# Designing a minibinder for prefoldin subunit beta

The target is prefoldin subunit beta from Candidatus Altarchaeota.

Target sequence: MEIPRQLQDKIAQFQEIQNQLQAIALQRQQFILQSRDIENALSELEKFEKGKIYESLGPIMIETTKEKSEKKLKEEKETLDARIKILEKQEKKLNEKLRELGEEIQSSIRGGGGLTAG

Starting binder, the first template: SLREFKQAIIELAEKAIQVFKANPAVSEKSIQKLEQLLEQVKQSDDPDTLSLLGVLIIIQAINAYMRNEISEKERKELLDIFIRIIN

This is the structural model for those sequences.
Amino acid sequence: MEIPRQLQDKIAQFQEIQNQLQAIALQRQQFILQSRDIENALSELEKFEKGKIYESLGPIMIETTKEKSEKKLKEEKETLDARIKILEKQEKKLNEKLRELGEEIQSSIRGGGGLTAG
Amino acid sequence: SLREFKQAIIELAEKAIQVFKANPAVSEKSIQKLEQLLEQVKQSDDPDTLSLLGVLIIIQAINAYMRNEISEKERKELLDIFIRIIN
């Protein structure tokens, strides 16, 4: 007995969306960790009183100020936090799609009568 | 009831594991996946999560059949159980 092509396609879509959701969840967690690292750096920078501050620009480091570093880090954190919110919305949308596809798969299996009816 | 729904999904998962273990062609990885799904079912009380876990379990059975790892009779048995759950 054959599995209907339409059911096979729905299963493939379900698995593809599940894979996308896992990738997005991982990406969101990585951004959360980066945002937390920036928050920690800002906390330490607030306590910093004396010395030189350097910015890494790949192969070089240049001297900068506390004020410039704070501004840059705050802007970077705002960008990351905005991206986190976008990914959260995408996760919500994909979860709803999985729910819809799950119902379609259930309906296809139910309508096929155990995949013995034509 | 939710309790009966959850129990039925547990029984589906247990039957699927029994079927996979009886078939030498089924990989240990495939069996471990079903065992992970069963544990997730046991730990969940959310109807939507339980429903998705049921779909995931039946997808494993359909894929194993498509790979010729379980028989048509075994596939039909698992799908019949699933149909009773969703009816």

Every gain, loss and tie described here, like every structure, is computed rather than measured.

## 1. What happens on changing the binder's leucine 56 to asparagine and tyrosine 65 to isoleucine?

The design is a far poorer predicted binder, with no reliable placement on the target. In the template, Leu56 rests against target Phe14, while Tyr65 touches target Ile3 and hydrogen-bonds to the target's Met1 backbone. Isoleucine's side chain cannot make that bond, which may contribute.

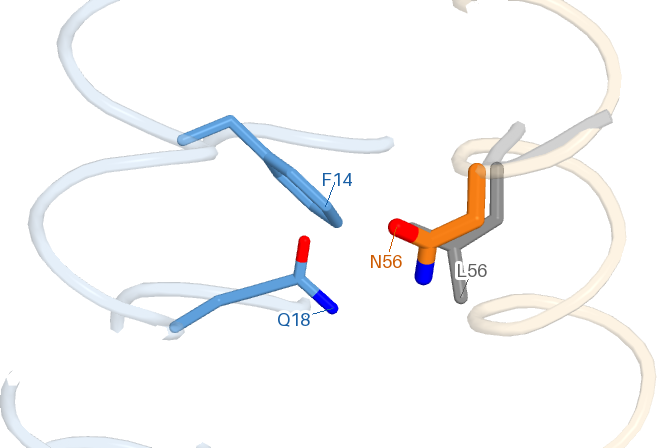
Leucine 56 to asparagine, with the old side chain gray, the new one orange, and target Phe14 and Gln18 blue. Here and below, any dashes link polar atoms that lie close in one sampled model; the text counts only contacts that most of the models share.

## 2. What about isoleucine 59 to threonine and glutamate 72 to arginine?

This pair makes a much poorer predicted binder, whose position is uncertain. The template's Ile59 sits among target Ile11, Phe14 and Gln15, and its Glu72 meets target Met1. Smaller, polar threonine probably covers that largely nonpolar helical patch less well.

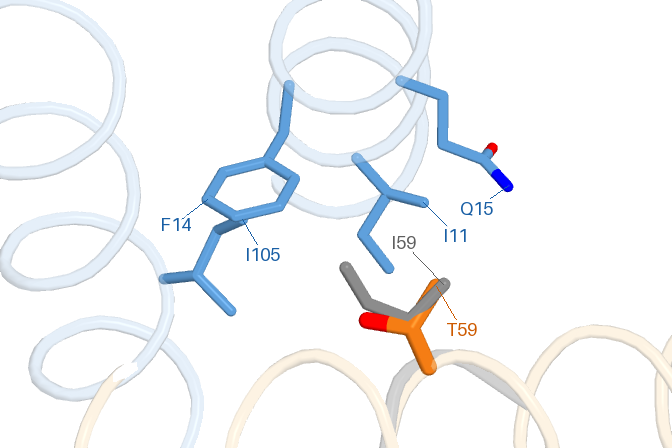
Isoleucine 59 to threonine, overlaid on the template's pose, beside target Ile11, Phe14 and Gln15.

## 3. How do leucine 52 to glycine and asparagine 87 to histidine fare?

The result is a far poorer predicted binder, lacking a dependable pose. Glycine removes the side chain that lay against target Phe14 and Leu98, and may loosen the binder's third helix. The template's hydrogen bond from Asn87 to target Arg110 is also at stake.

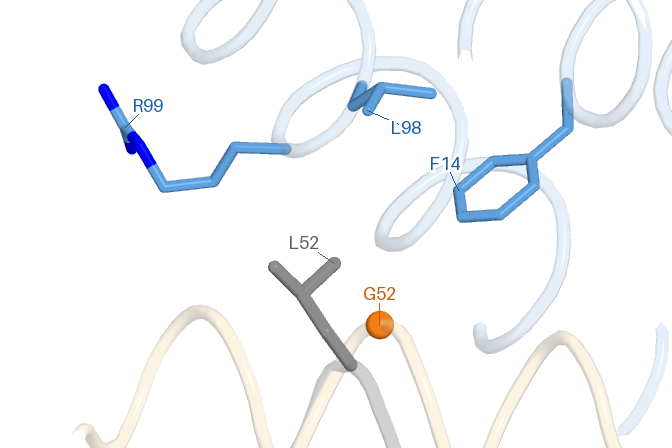
Leucine 52 to glycine, with target Phe14, Leu98 and Arg99.

## 4. What follows from isoleucine 83 to methionine and isoleucine 86 to leucine?

A poorer predicted binder results, and its contacts are uncertain. In the template's fourth helix, Ile83 meets target Ile109, and Ile86 meets target Gln106 and Arg110. Both substitutions remain hydrophobic, so shape may matter here.

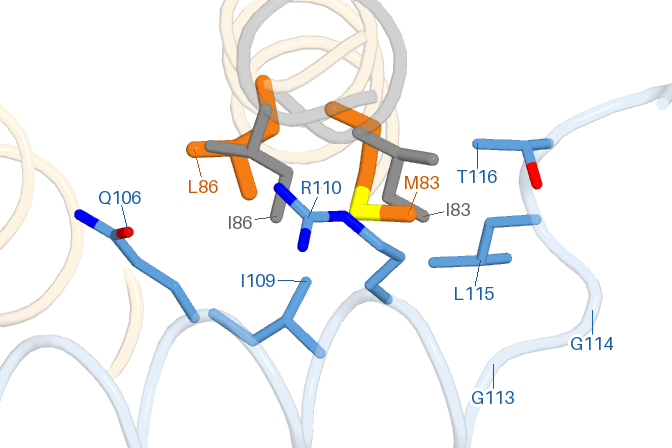
Isoleucine 83 to methionine and isoleucine 86 to leucine, near target Gln106, Ile109 and Arg110.

## 5. What do aspartate 48 to asparagine and serine 51 to asparagine do?

They give a much poorer predicted binder that cannot be placed reliably. Asn48 lacks the charge behind the template's salt bridge to target Arg99, and Asn51 may be too long to reproduce serine's hydrogen bond to target Gln106. Their effects cannot be separated.

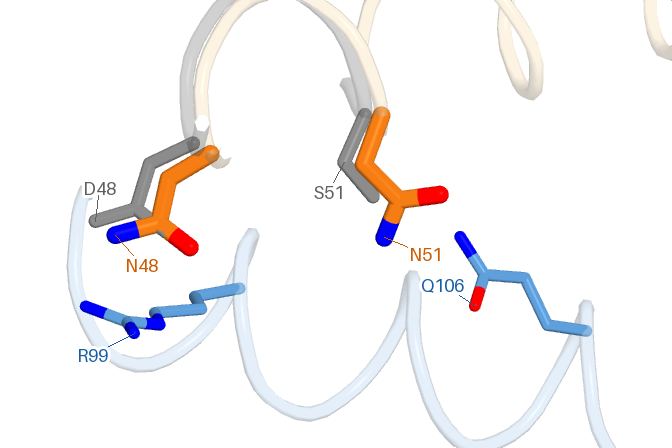
Aspartate 48 to asparagine and serine 51 to asparagine, overlaid on the template's pose, with target Arg99 and Gln106.

## 6. How about serine 51 to alanine and lysine 76 to isoleucine?

This is a far poorer predicted binder, with no trustworthy pose. Alanine lacks the hydroxyl that bonds to target Gln106, while isoleucine replaces a flexible chain lying against target Thr116. Two setbacks involving binder Ser51 suggest, without isolating it, that its bond matters.

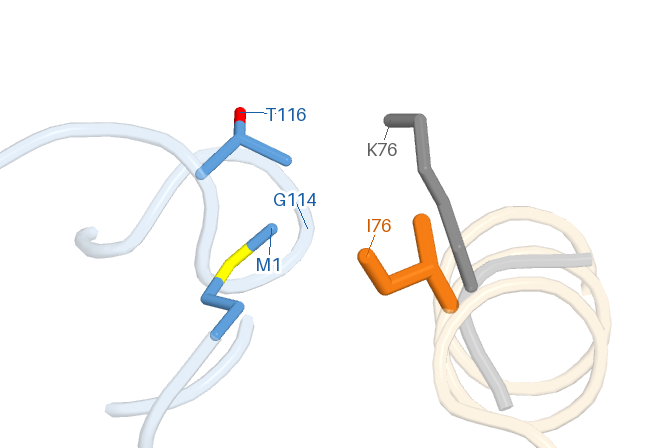
Lysine 76 to isoleucine, overlaid on the template's pose, with target Met1, Gly114 and Thr116.

## 7. What comes of leucine 52 to valine and isoleucine 59 to leucine?

The design is a much poorer predicted binder, and its interface is unresolved. The template's Leu52 and Ile59 both touch target Phe14. Valine shortens one and leucine moves the branch of the other, so hydrophobicity alone seems insufficient around that ring.

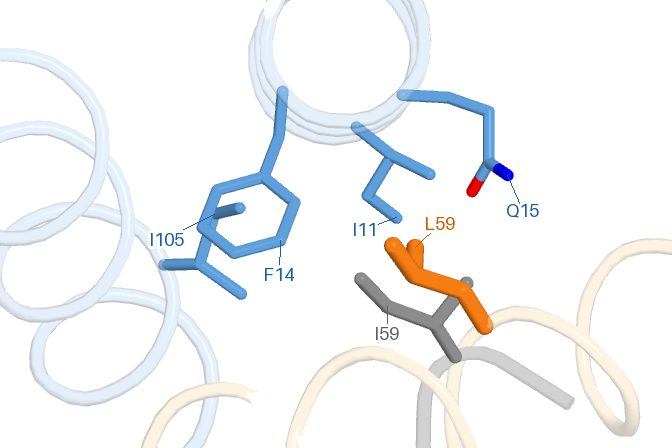
Isoleucine 59 to leucine, with target Ile11, Phe14 and Gln15.

## 8. How do isoleucine 62 to leucine and phenylalanine 82 to leucine perform?

Together they yield a far poorer predicted binder with no clear placement. In the template, Ile62 contacts target Ile3 and Ile11, and Phe82 covers target Gln106 and Ile109. Leucine may match neither isoleucine's shape nor the ring's breadth.

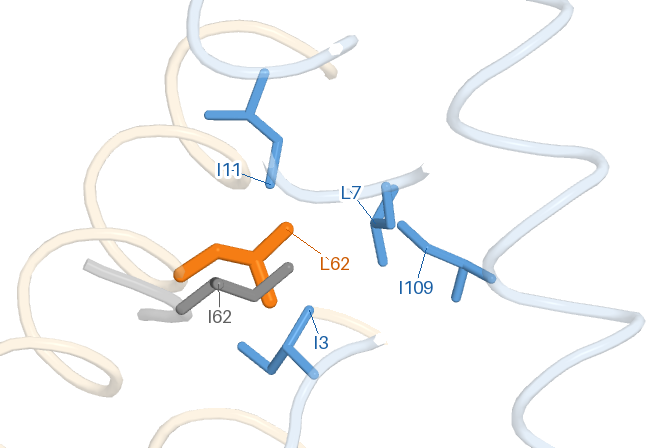
Isoleucine 62 to leucine, with target Ile3, Leu7 and Ile11.

## 9. What about isoleucine 62 to phenylalanine and arginine 75 to glycine?

Predicted binding is about the same, so the template stays. Binder Phe62 keeps target Ile3 and Ile11 and reaches Gln8 too, while glycine replaces an arginine that only grazed the target. Added packing elsewhere may offset the lost hydrogen bond from binder Asn87 to target Arg110.

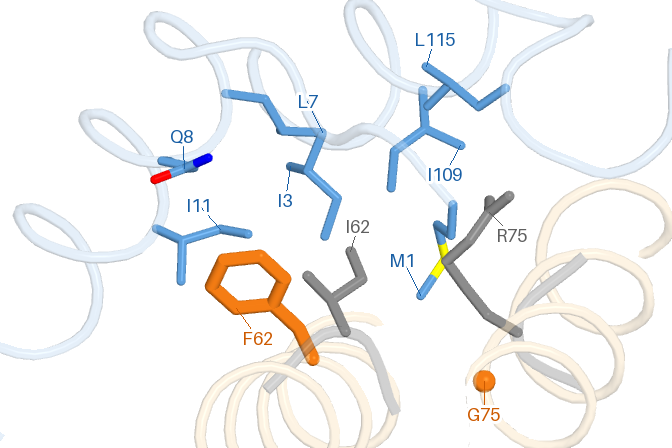
Isoleucine 62 to phenylalanine and arginine 75 to glycine, near target Met1, Ile3, Gln8 and Ile11.

## 10. What happens with threonine 49 to glutamine and leucine 52 to phenylalanine?

This design is a poorer predicted binder. Binder position 49 makes no lasting contact either way, and Phe52 keeps target Phe14 but loses target Leu98. Binder Ser51 loses its hydrogen bond and Val55 some packing, suggesting that the bulky ring unsettles its neighbors.

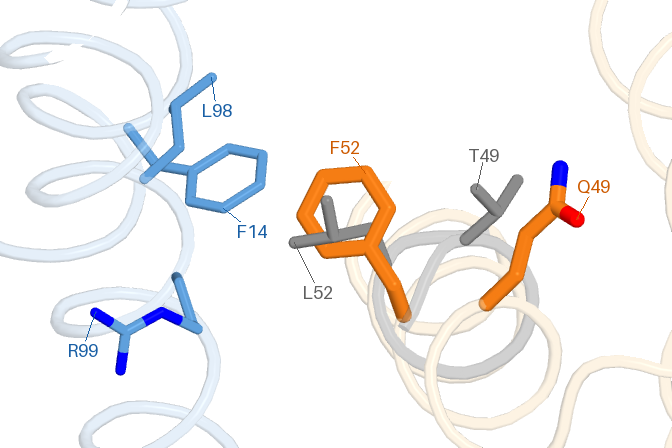
Threonine 49 to glutamine and leucine 52 to phenylalanine, with target Phe14, Leu98 and Arg99.

## 11. How do tyrosine 65 to tryptophan and lysine 76 to threonine fare?

A far poorer predicted binder emerges, without a reliable pose. Tryptophan is larger than tyrosine and lacks its hydroxyl, so it may fit badly beside target Met1 and Ile3. Threonine may also fall short of target Thr116, which lysine reached.

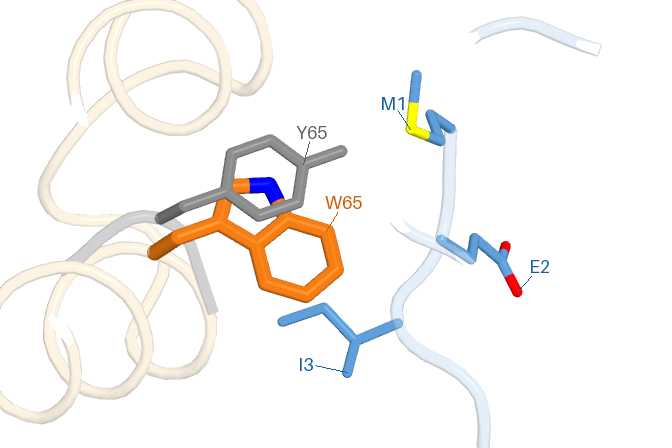
Tyrosine 65 to tryptophan, with target Met1, Glu2 and Ile3.

## 12. What follows from aspartate 48 to leucine and arginine 75 to phenylalanine?

The design is a far better predicted binder and becomes the template. Binder Leu48 still lies against target Arg99, though the salt bridge is gone. Binder Phe75 settles onto target Met1 and Ile3, which arginine only brushed, and binder Tyr65 and Lys76 gain packing on that methionine. Covering this nonpolar loop plausibly helps, but neither substitution is tested alone.

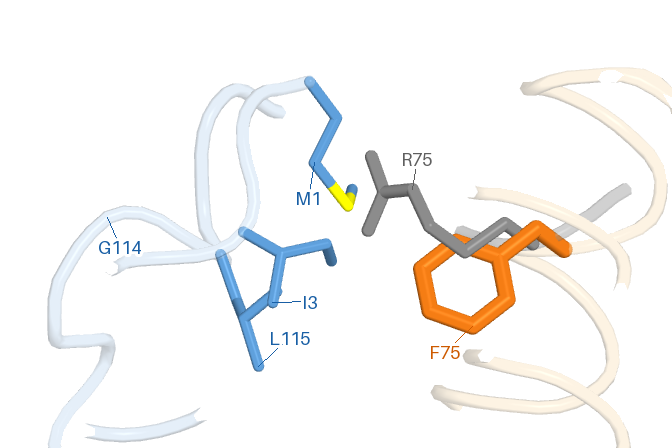
Arginine 75 to phenylalanine, with target Met1, Ile3 and Leu115.

## 13. What do glutamate 72 to valine and isoleucine 86 to tyrosine do?

They make a much poorer predicted binder than the new template. Binder Val72 touches target Met1 but loses glutamate's hydrogen bond to its backbone. Binder Tyr86 keeps a backbone bond to target Arg110 but no longer packs against it. Binder Ser51 and Asn87 also lose hydrogen bonds, perhaps because the ring shifts the fit.

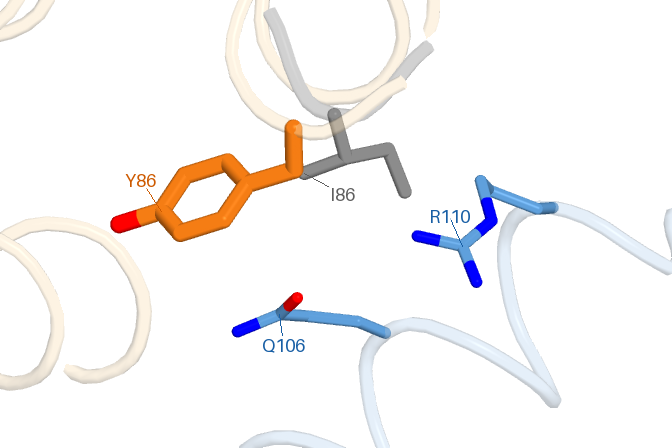
Isoleucine 86 to tyrosine, with target Gln106 and Arg110.

## 14. How about isoleucine 58 to tryptophan and asparagine 63 to histidine?

The outcome is a far poorer predicted binder of uncertain placement. The template's Ile58 only skims target Ile109, as its Asn63 does target Ile11 and Gln15. Such light contacts explain little, though the rings may lack room.

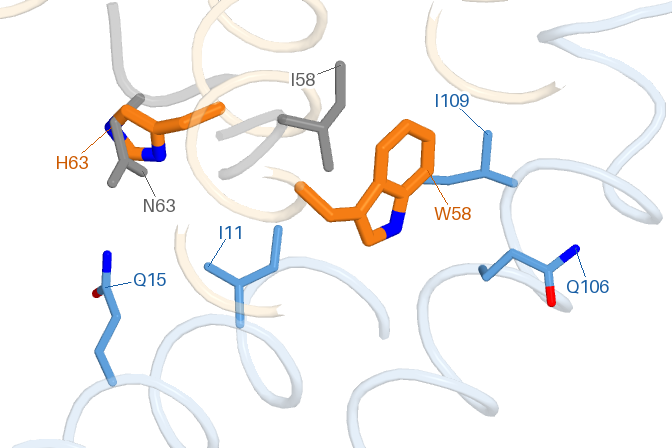
Isoleucine 58 to tryptophan and asparagine 63 to histidine, near target Ile11, Gln15 and Ile109.

## 15. What comes of leucine 56 to threonine and phenylalanine 75 to leucine?

This is a better predicted binder, and both substitutions enter the template. Binder Thr56 trades packing against target Phe14 and Gln18 for a hydrogen bond to that glutamine. Binder Leu75 keeps target Met1 but gives up Ile3. Pairing a hydroxyl with an amide may outweigh the lost packing, although either substitution could be responsible.

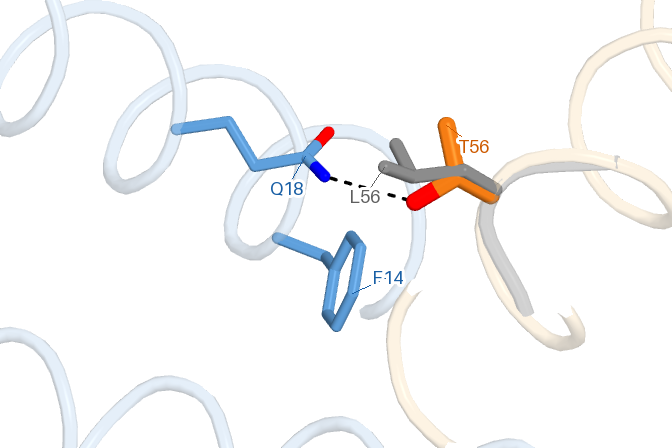
Leucine 56 to threonine, with target Phe14 and Gln18.

## 16. What happens with glutamate 72 to proline and lysine 76 to isoleucine?

The pair gives a poorer predicted binder that sits differently on the target. Both original residues held target Met1. Now binder Pro72 just brushes target Ile109 and Gly114, while binder Ile76 meets target Gln106, Ile109 and Arg110. Losing the hold on that methionine may permit the shift.

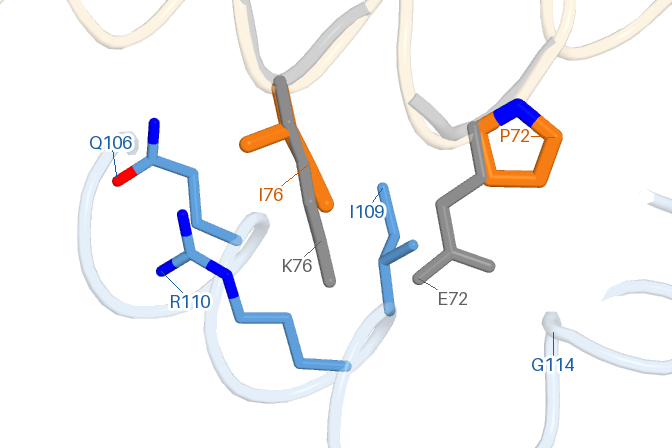
Glutamate 72 to proline and lysine 76 to isoleucine, with the template overlaid on the new pose, near target Gln106, Ile109 and Arg110.

## 17. How do isoleucine 62 to glycine and tyrosine 65 to leucine perform?

They produce a much poorer predicted binder with no dependable pose. Glycine removes the side chain touching target Ile3 and Ile11, and leucine cannot supply tyrosine's bond to the target's Met1 backbone. Both probably loosen the grip on the target's N-terminal region.

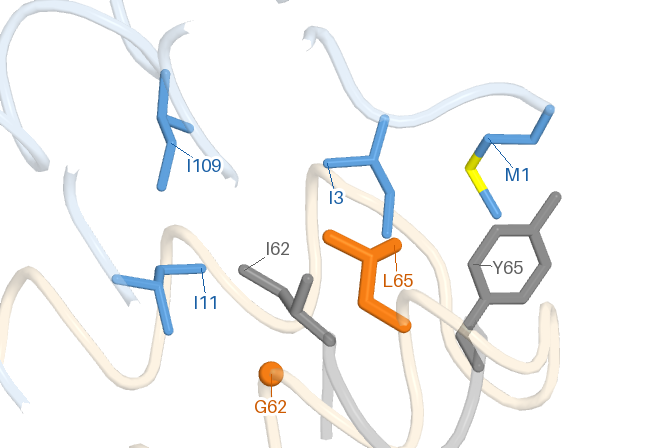
Isoleucine 62 to glycine and tyrosine 65 to leucine, with target Met1, Ile3 and Ile11.

## 18. What about leucine 48 to phenylalanine and asparagine 63 to glutamine?

The design is a comparable predicted binder and is not carried forward. Binder Phe48 rests on target Arg99 as leucine did. The longer Gln63 reaches target Ile11 and hydrogen-bonds to target Gln15, yet these contacts bring no evident benefit.

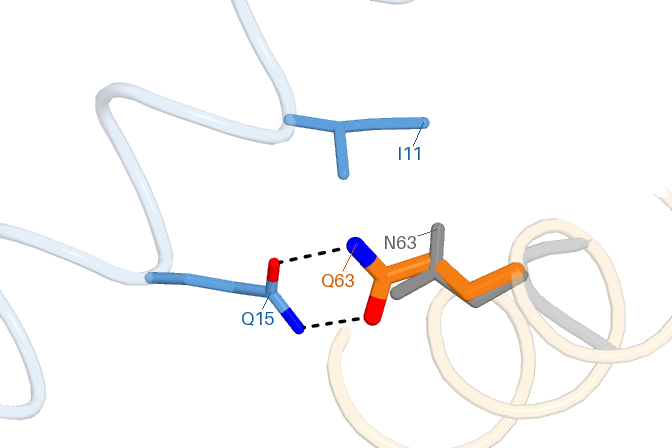
Asparagine 63 to glutamine, with target Ile11 and Gln15.

## 19. What do methionine 66 to leucine and leucine 79 to lysine do?

Predicted binding is essentially unchanged, and the template stays. Binder Leu66 preserves contact with target Ile3 and Gln8. Binder Lys79 keeps target Leu115, presumably through its hydrocarbon stem, and adds target Thr116.

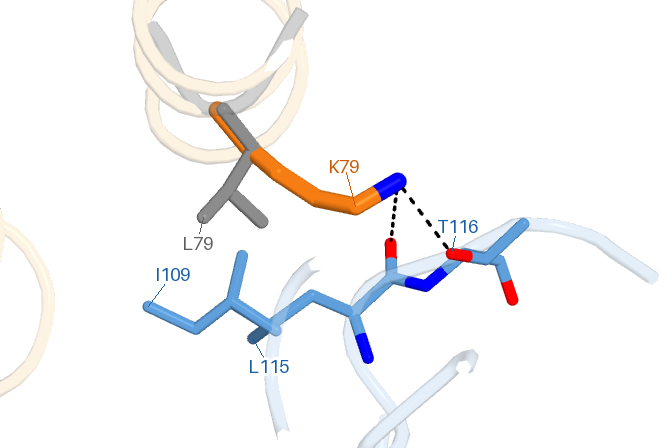
Leucine 79 to lysine, with target Ile109, Leu115 and Thr116.

## What does this target want from a binder?

Design 15 ranks highest and is a far better predicted binder than the start. It carries aspartate 48 to leucine, leucine 56 to threonine and arginine 75 to leucine.

Its sequence: SLREFKQAIIELAEKAIQVFKANPAVSEKSIQKLEQLLEQVKQSDDPLTLSLLGVTIIIQAINAYMRNEISEKELKELLDIFIRIIN

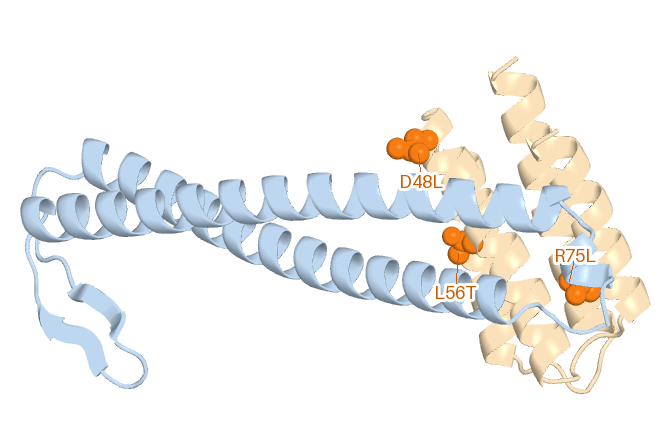
The final complex, with the target pale blue, the binder pale orange and side chains that differ from the start as orange spheres.

The predictions favor closely fitted hydrophobic side chains on the binder's third and fourth helices. Binder Leu52, Val55 and Ile59 surround target Phe14, while binder Phe82, Ile83 and Ile86 cover the patch formed by target Gln106, Ile109 and Arg110. The target's N-terminal region suits nonpolar residues at binder positions 62, 66 and 75, with some latitude in size. Leucine or phenylalanine at binder position 48 can lie against target Arg99 without a salt bridge.

The favored polar groups each have a partner: binder Ser51 with target Gln106, binder Thr56 with target Gln18, and binder Tyr65 and Glu72 with the target's Met1 backbone.

Because substitutions come in pairs, advice on any single position is an inference. With that caution, the predictions favor keeping binder Ser51, Tyr65 and Glu72, preserving the side-chain shapes at 52 and 59, and avoiding glycine at 52 or 62 and large rings at 52, 58 or 86.